# Mutating a minibinder against a GrpB family protein

An arginine stands out at this site on a GrpB family protein from Actinomycetes. It projects from a helix beside the target's N-terminal strand, where nonpolar side chains meet a patch of positive charge. The binder is a 91-residue miniprotein. All structures, and all judgments of whether binding rises, falls or holds, come from computation rather than measurement.

Target sequence: MLVLVVLAVPDSTDEAVYVPALEGDGFVFLLRESERFEHRLLGREPRRVHLHVFTVGCAEIAQMVGFRDRLRSHDDDRRWYEQTKRSLAAREWGAVQEYADAKTEVVTEIKRRAGLIV

Starting binder sequence: LEFNLYDMDSDYDSLLDEEDRKEIKKTKVIIFKALYKDMKKNGFDDEDYEEFKKKAIEILGMDEEAFDDFVEAIDENGEDAYDAFDVVVEQ

Computed backbone of the complex, before any changes:
Amino acid sequence: MLVLVVLAVPDSTDEAVYVPALEGDGFVFLLRESERFEHRLLGREPRRVHLHVFTVGCAEIAQMVGFRDRLRSHDDDRRWYEQTKRSLAAREWGAVQEYADAKTEVVTEIKRRAGLIV
Amino acid sequence: LEFNLYDMDSDYDSLLDEEDRKEIKKTKVIIFKALYKDMKKNGFDDEDYEEFKKKAIEILGMDEEAFDDFVEAIDENGEDAYDAFDVVVEQ
Repeated sequence: MLVLVVLAVPDSTDEAVYVPALEGDGFVFLLRESERFEHRLLGREPRRVHLHVFTVGCAEIAQMVGFRDRLRSHDDDRRWYEQTKRSLAAREWGAVQEYADAKTEVVTEIKRRAGLIV
Repeated sequence: LEFNLYDMDSDYDSLLDEEDRKEIKKTKVIIFKALYKDMKKNGFDDEDYEEFKKKAIEILGMDEEAFDDFVEAIDENGEDAYDAFDVVVEQ
């Protein structure tokens, strides 16, 4: 199962602070998205771990954490999201766009319920 | 000094097995090891050390004695300290 962890540091572009040390402990540098919140992504195998690195105070952190916290505190929303993921994974029928719209709808509604979006 | 660490998987997610949870904990330990090494390289005062300690206790779920053992292991063992502390932290 893919495991996600978020690290917020004072300056994610200062890669020397964390990248060499993490690579020394089995992480691989996967992605640099300077255009998207100065995001850095590292991964560890075989137990696929993705480490997302952002600068503290970044709006994307608040969105990710808020969504997680909503799922932790609301069993109905968590089960709804899990059922949606399972349904999409089991999909072999011809309504691919309907399932894509349904996942987006579910994520958007959960974020709205959590007060993350209007 | 200003850092935060969040696991993004629900504590209630029934799809996570025990090895997934061990990997989350191991990842957190590796990150704290990396941050401690950077602090040592650049130098730090007592206030920086105490804030790092407070975060490690809160996030890794260790007491002060375990934290002291953790940093001592890094100081003595270097690259391999996280493996020794995986055993200690899992108790």

That arginine is target R68. The binder's first strand pairs with the target strand beside it, and a loop leads on to the binder's first helix, which lies across target V3, V5, L7 and F27. Each candidate carries mutations in the binder and is compared with the template, the best design up to that point.

## E2H, I30L and I31V

Binder E2 grazes target A8, V9, P10 and V56. In the first helix, I30 rests on target D25 and F27, and I31 on target L7 and L51.

The variant is predicted to bind more tightly and becomes the template. H2 and V31 keep their predecessors' contacts, while L30 also reaches target R44. The helix may fit better, though no mutation is tested alone.

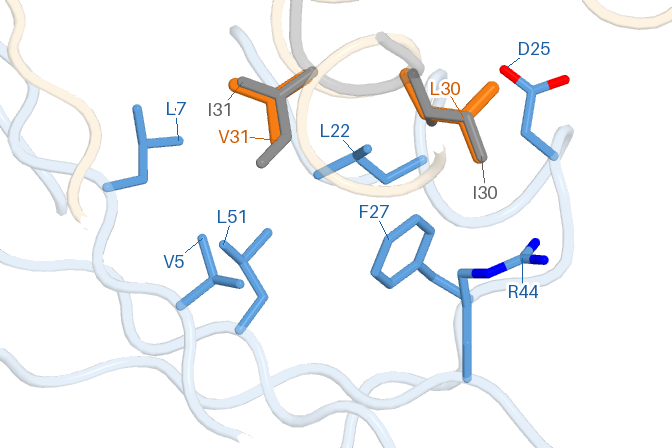
I30L and I31V near target L7, F27, R44 and L51, with old side chains gray, new ones orange and target residues blue. Dashes in these pictures mark polar contacts in a single prediction; only those that persist from model to model count as bonds in the text.

## K26R and L35Y

In the first helix, K26 lies against the like-charged target R44, and L35 brushes target L7, V9 and V17.

The pair makes predicted binding weaker and is dropped. R26 keeps the like charge but loses the packing, and Y35 makes only glancing contact. Binder A34 and D38 leave target L22 and V17, suggesting that the larger side chains unseat the helix.

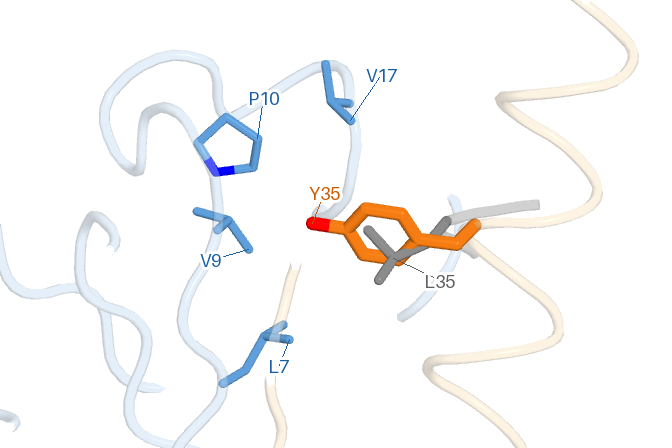
L35Y beside target L7, V9, P10 and V17.

## D20E, V31I and K33Y

Binder D20 and K33 form salt bridges with target R47 and D25, respectively. V31 sits on target L7 and L51.

The predicted verdict is strongly unfavorable, and the template stands. E20 moves to target M1, Y33 merely rests on target D25, and I31 trades target L7 for L22 and F27. Losing both salt bridges is the likely cost.

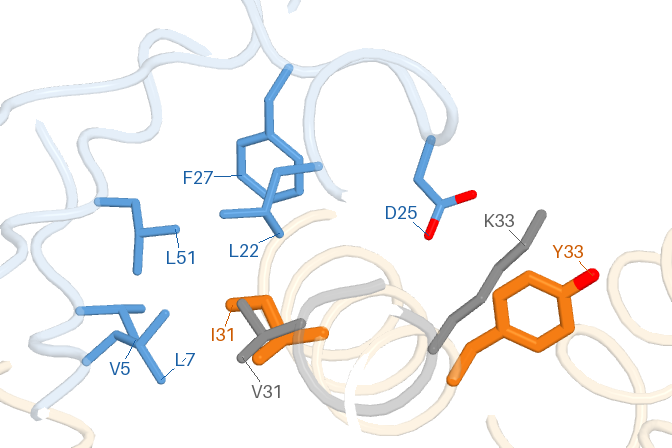
V31I and K33Y near target L7, L22, D25 and F27.

## M8A, D11N and L30M

Just past the binder strand, M8 forms a backbone hydrogen bond with target L4 and nestles among target L4, V6, M64 and R68. D11 grazes target R72, and L30 covers target D25, F27 and R44.

The expected effect on affinity is severely detrimental, so none is kept. A8 touches only target L4, without the hydrogen bond. N11 remains peripheral, and M30 leaves target D25. Alanine is probably too small to fill the methionine's pocket.

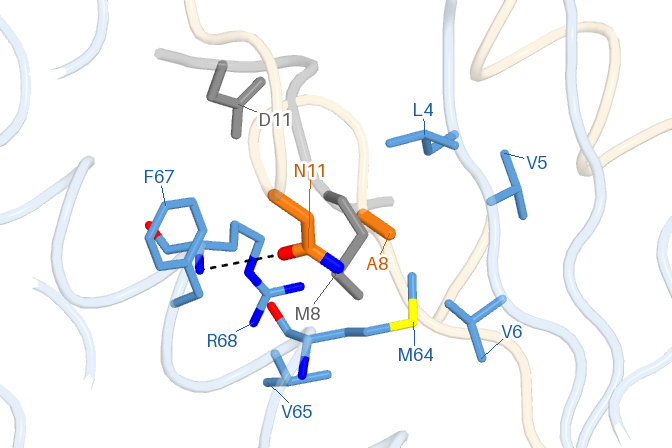
M8A and D11N with target L4, V6, M64 and R68.

## E19D and I24D

Early in the first helix, E19 skims target R47 and I24 lies on target V3.

The variant is predicted to bind about as tightly as the template, which is retained. D19 skims target R48, and D24 still meets target V3. Tolerance of a charge in place of isoleucine suggests that position 24 is partly exposed.

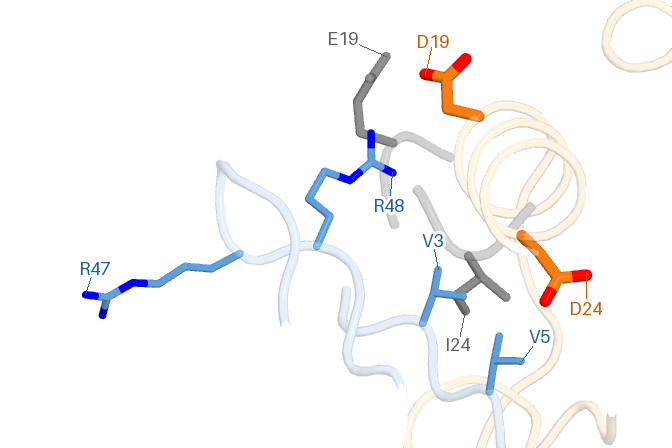
I24D and E19D near target V3, V5, R47 and R48.

## L5F, D13T and A34D

Strand residue L5 lies on target V5 and L7, loop residue D13 pairs with target K85, and helix residue A34 touches target L22.

These mutations weaken modelled binding and are discarded. F5 keeps only target L7, and T13 swaps the salt bridge for contact with target E82. D34 meets target A21 but sits near the acidic target D25. Repulsion and lost packing may both contribute.

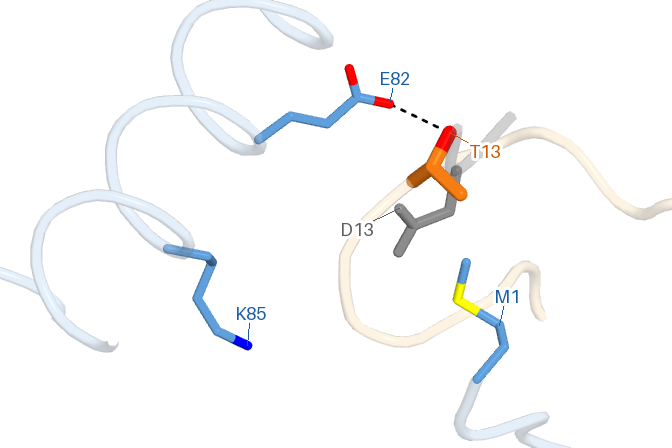
D13T with target M1, E82 and K85.

## D7L, M8D and L15M

At the strand's end, D7 lightly touches target L4, R68 and R72, and M8 occupies its pocket. In the loop, L15 contacts target M1 and K85.

The computed verdict is strongly unfavorable, leaving the template unchanged. L7 and D8 hardly engage the target, the backbone bond to target L4 disappears, and M15 keeps only target M1. A carboxylate probably suits this largely nonpolar pocket poorly.

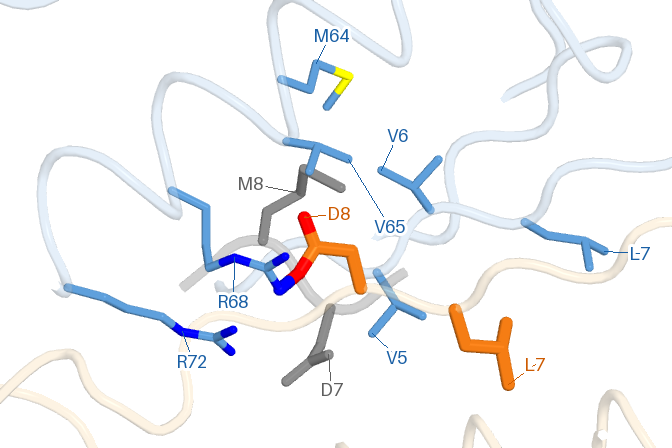
M8D and D7L near target V6, M64, R68 and R72, with the old binder laid onto the new pose.

## N4Q and Y12R

Strand residue N4 shares a backbone hydrogen bond with target A8. Loop residue Y12 leans on target R72 and R78.

The predicted effect on affinity is beneficial, and this candidate becomes the template. Q4 preserves the strand pairing, and R12 makes a backbone-mediated hydrogen bond with target R78. Binder D7 gains a salt bridge and D9 a hydrogen bond to target R72, while S10 reaches target L71. Since arginine has no charge advantage beside these basic residues, a reseated loop is the likelier explanation.

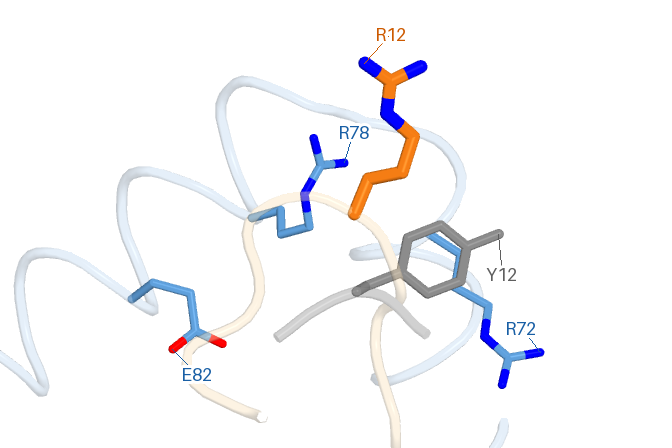
Y12R beside target R72, R78 and E82.

## D9Q and D38I

Loop residue D9 has a backbone hydrogen bond with target R72, and helix residue D38 touches target V17.

The variant is predicted to bind less tightly and is set aside. Q9 keeps its bond and adds one to the backbone of target L2, while I38 spreads over target V17, Y18 and A21. These added contacts do not explain the decline, though removing an acid near target arginines could matter.

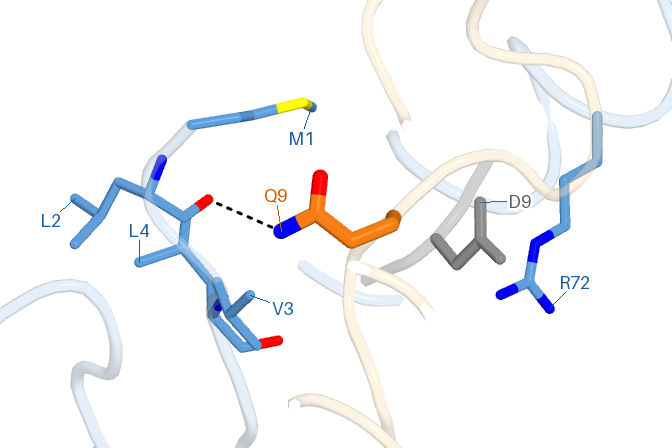
D9Q with target L2, L4 and R72.

## D7N, E23H and K33R

Each original residue forms a salt bridge: D7 with target R72, E23 with target R44, and K33 with target D25.

The combination makes predicted binding much weaker and is not adopted. N7 retains a backbone bond with target R68, H23 lies on target R47 and V49, and R33 keeps its bridge. Neutralizing two acids that face arginines plausibly accounts for the loss.

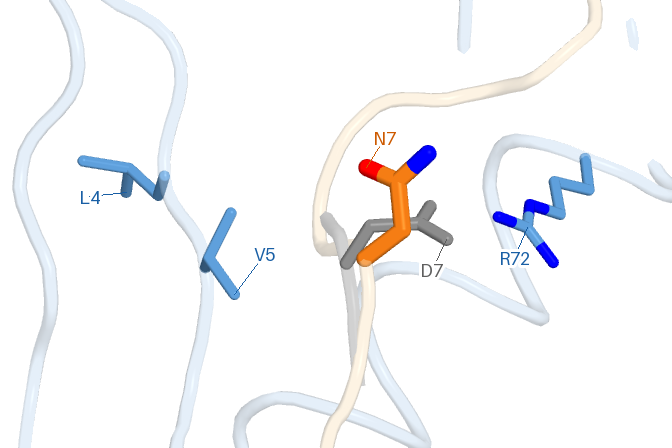
D7N near target L4, V5 and R72.

## E23H and K33R

This candidate repeats the two helix mutations while keeping D7. In the template, E23 pairs with target R44 and rests on target R47, and K33 pairs with target D25.

The modelled verdict is again strongly unfavorable, and the template holds. H23 hydrogen-bonds to target R47 but loses target R44, while R33 stays paired. D7N is therefore unnecessary for a large drop, and the missing bridge at position 23 is the leading suspect.

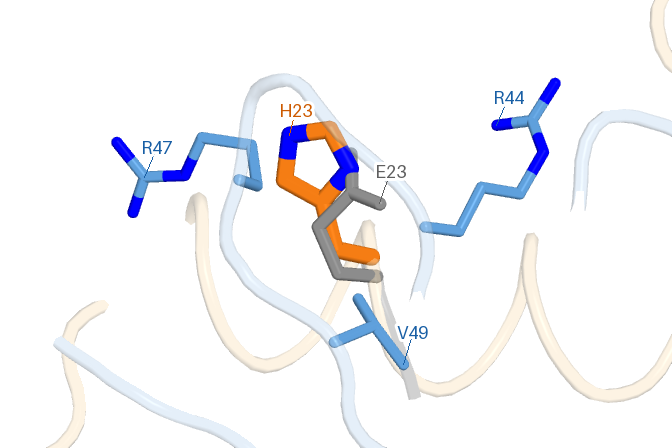
E23H with target R44, R47 and V49.

## D7N, E23H and Y82Q

Binder D7 and E23 bridge to target R72 and R44, while Y82, in the fourth helix, touches target D25.

The expected effect on affinity is detrimental, and the candidate is dropped. N7 has backbone bonds with target R68 and R72, H23 only grazes target V49, and Q82 has no stable contact. E23H is common to three weaker candidates but is never isolated. The milder loss here leaves open a cost from K33R in the other two.

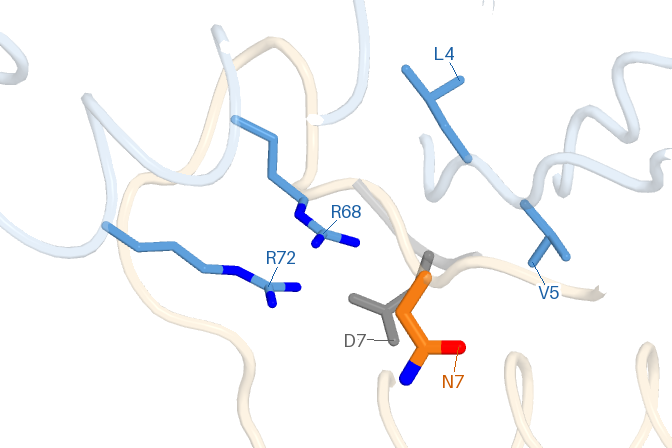
D7N beside target R68 and R72.

## A34W and Y82H

The small A34 touches target L22, and Y82 rests on target D25.

The variant is predicted to bind less tightly, so the template remains. W34 reaches target L7, V17, Y18 and L22, but H82 disengages and the bridge to target R72 passes from binder D7 to D9. The bulky indole may shift the binder, or the lost tyrosine contact may outweigh the new packing.

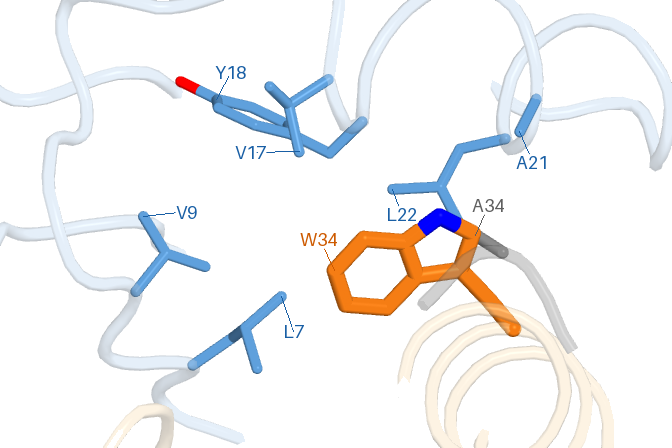
A34W among target L7, V17, Y18 and L22.

## M8L and D38I

Binder M8 contacts target L4, V6, M64, V65 and R68, and D38 touches target V17.

The pair makes computed binding much weaker and is rejected. L8 keeps the backbone bond but loses target V65 and R68, while I38 again covers target V17, Y18 and A21. D38I costs less alongside D9Q, suggesting that branched leucine cannot match methionine's reach and flexibility.

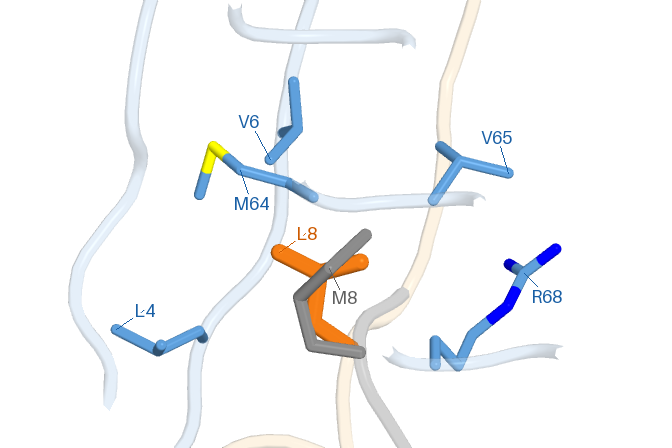
M8L with target L4, V6, M64, V65 and R68.

## Y6D, S14D and K33W

Strand residue Y6 pairs with the backbone of target V6 and covers target V6, I61 and V65. Loop residue S14 brushes target E82, and K33 bridges to target D25.

The predicted verdict is strongly unfavorable, and nothing is carried forward. D6 keeps the backbone bond and gains a bridge to target R68, but gives up the packing. D14 brings like charge near target E82, and W33 scarcely meets target D25. The new bridge apparently cannot offset these changes.

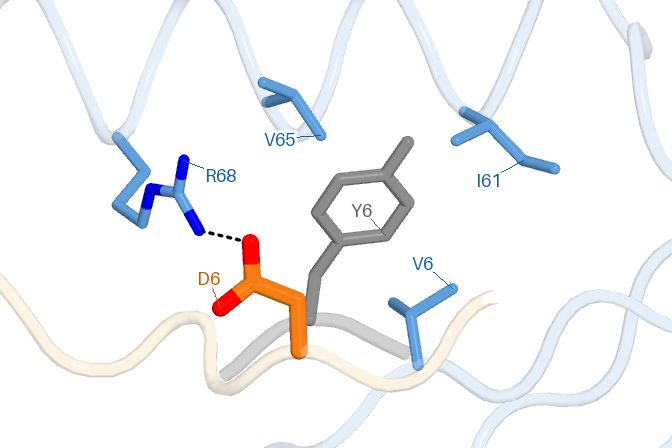
Y6D with target V6, I61, V65 and R68.

## R12E, I24W and F85Y

Binder R12 has its backbone bond with target R78, I24 lies on target V3, and F85, in the fourth helix, makes no lasting target contact.

The expected effect on affinity is severely detrimental, and the template stays. W24 adds a hydrogen bond to the backbone of target L4, and Y85 remains uninvolved. E12 leaves target R78, and binder D7 loses its bridge to target R72, pointing to a disturbed loop.

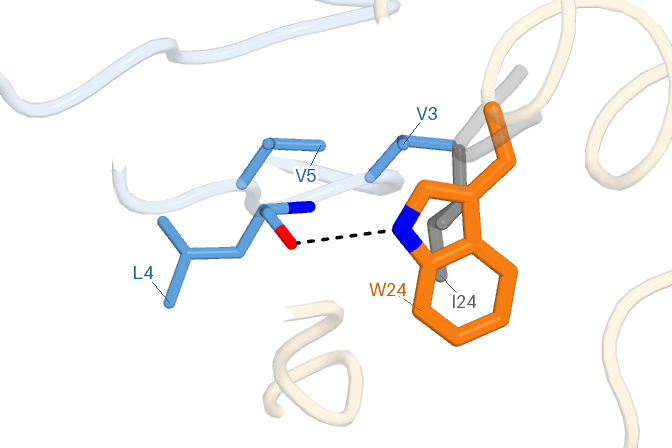
I24W beside target V3, L4 and V5.

## R12V and D20L

Binder R12 bonds with target R78, while D20 touches target V3 and bridges to target R47.

The variant is predicted to bind less tightly and is not kept. V12 has no stable contact, and L20 lies on target M1 and V3 without the bridge. Either lost polar interaction could be responsible.

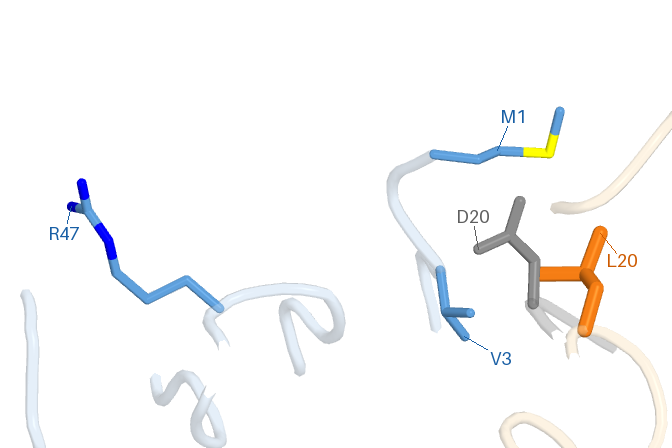
D20L with target M1, V3 and R47.

## The resulting design

The best design carries E2H, N4Q, Y12R, I30L and I31V. It is predicted to bind more tightly than the starting binder, with a confidently modelled interface.

Final binder sequence: LHFQLYDMDSDRDSLLDEEDRKEIKKTKVLVFKALYKDMKKNGFDDEDYEEFKKKAIEILGMDEEAFDDFVEAIDENGEDAYDAFDVVVEQ

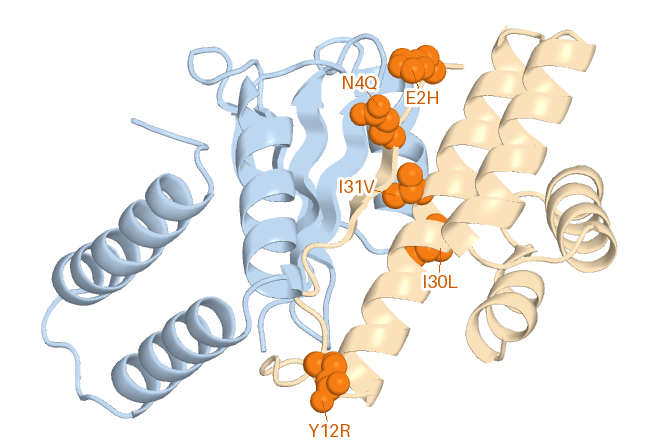
The final complex, with the target pale blue, the binder pale orange and the side chains that differ from the start as orange spheres.

## What the target favors

The predictions favor backbone pairing of binder positions 4, 6 and 8 with target A8, V6 and L4. Around this pairing, they favor an aromatic residue at 6 over target I61 and V65, methionine at 8 reaching target M64 and R68, and aliphatic residues at 5, 30 and 31 against target V5, L7, F27 and L51.

They also favor acids at binder positions 7, 20 and 23, facing target R72, R47 and R44. Lysine at 33 and tyrosine at 82 suit target D25, and arginine at 12 accompanies a well-seated loop beside target R78.

Because the mutations come in groups, individual assignments remain inferences. The predictions argue against shortening or branching residue 8, removing those salt bridges, placing acids near target D25 or E82, and adding bulk at 34, 35 or 38 merely to gain contact.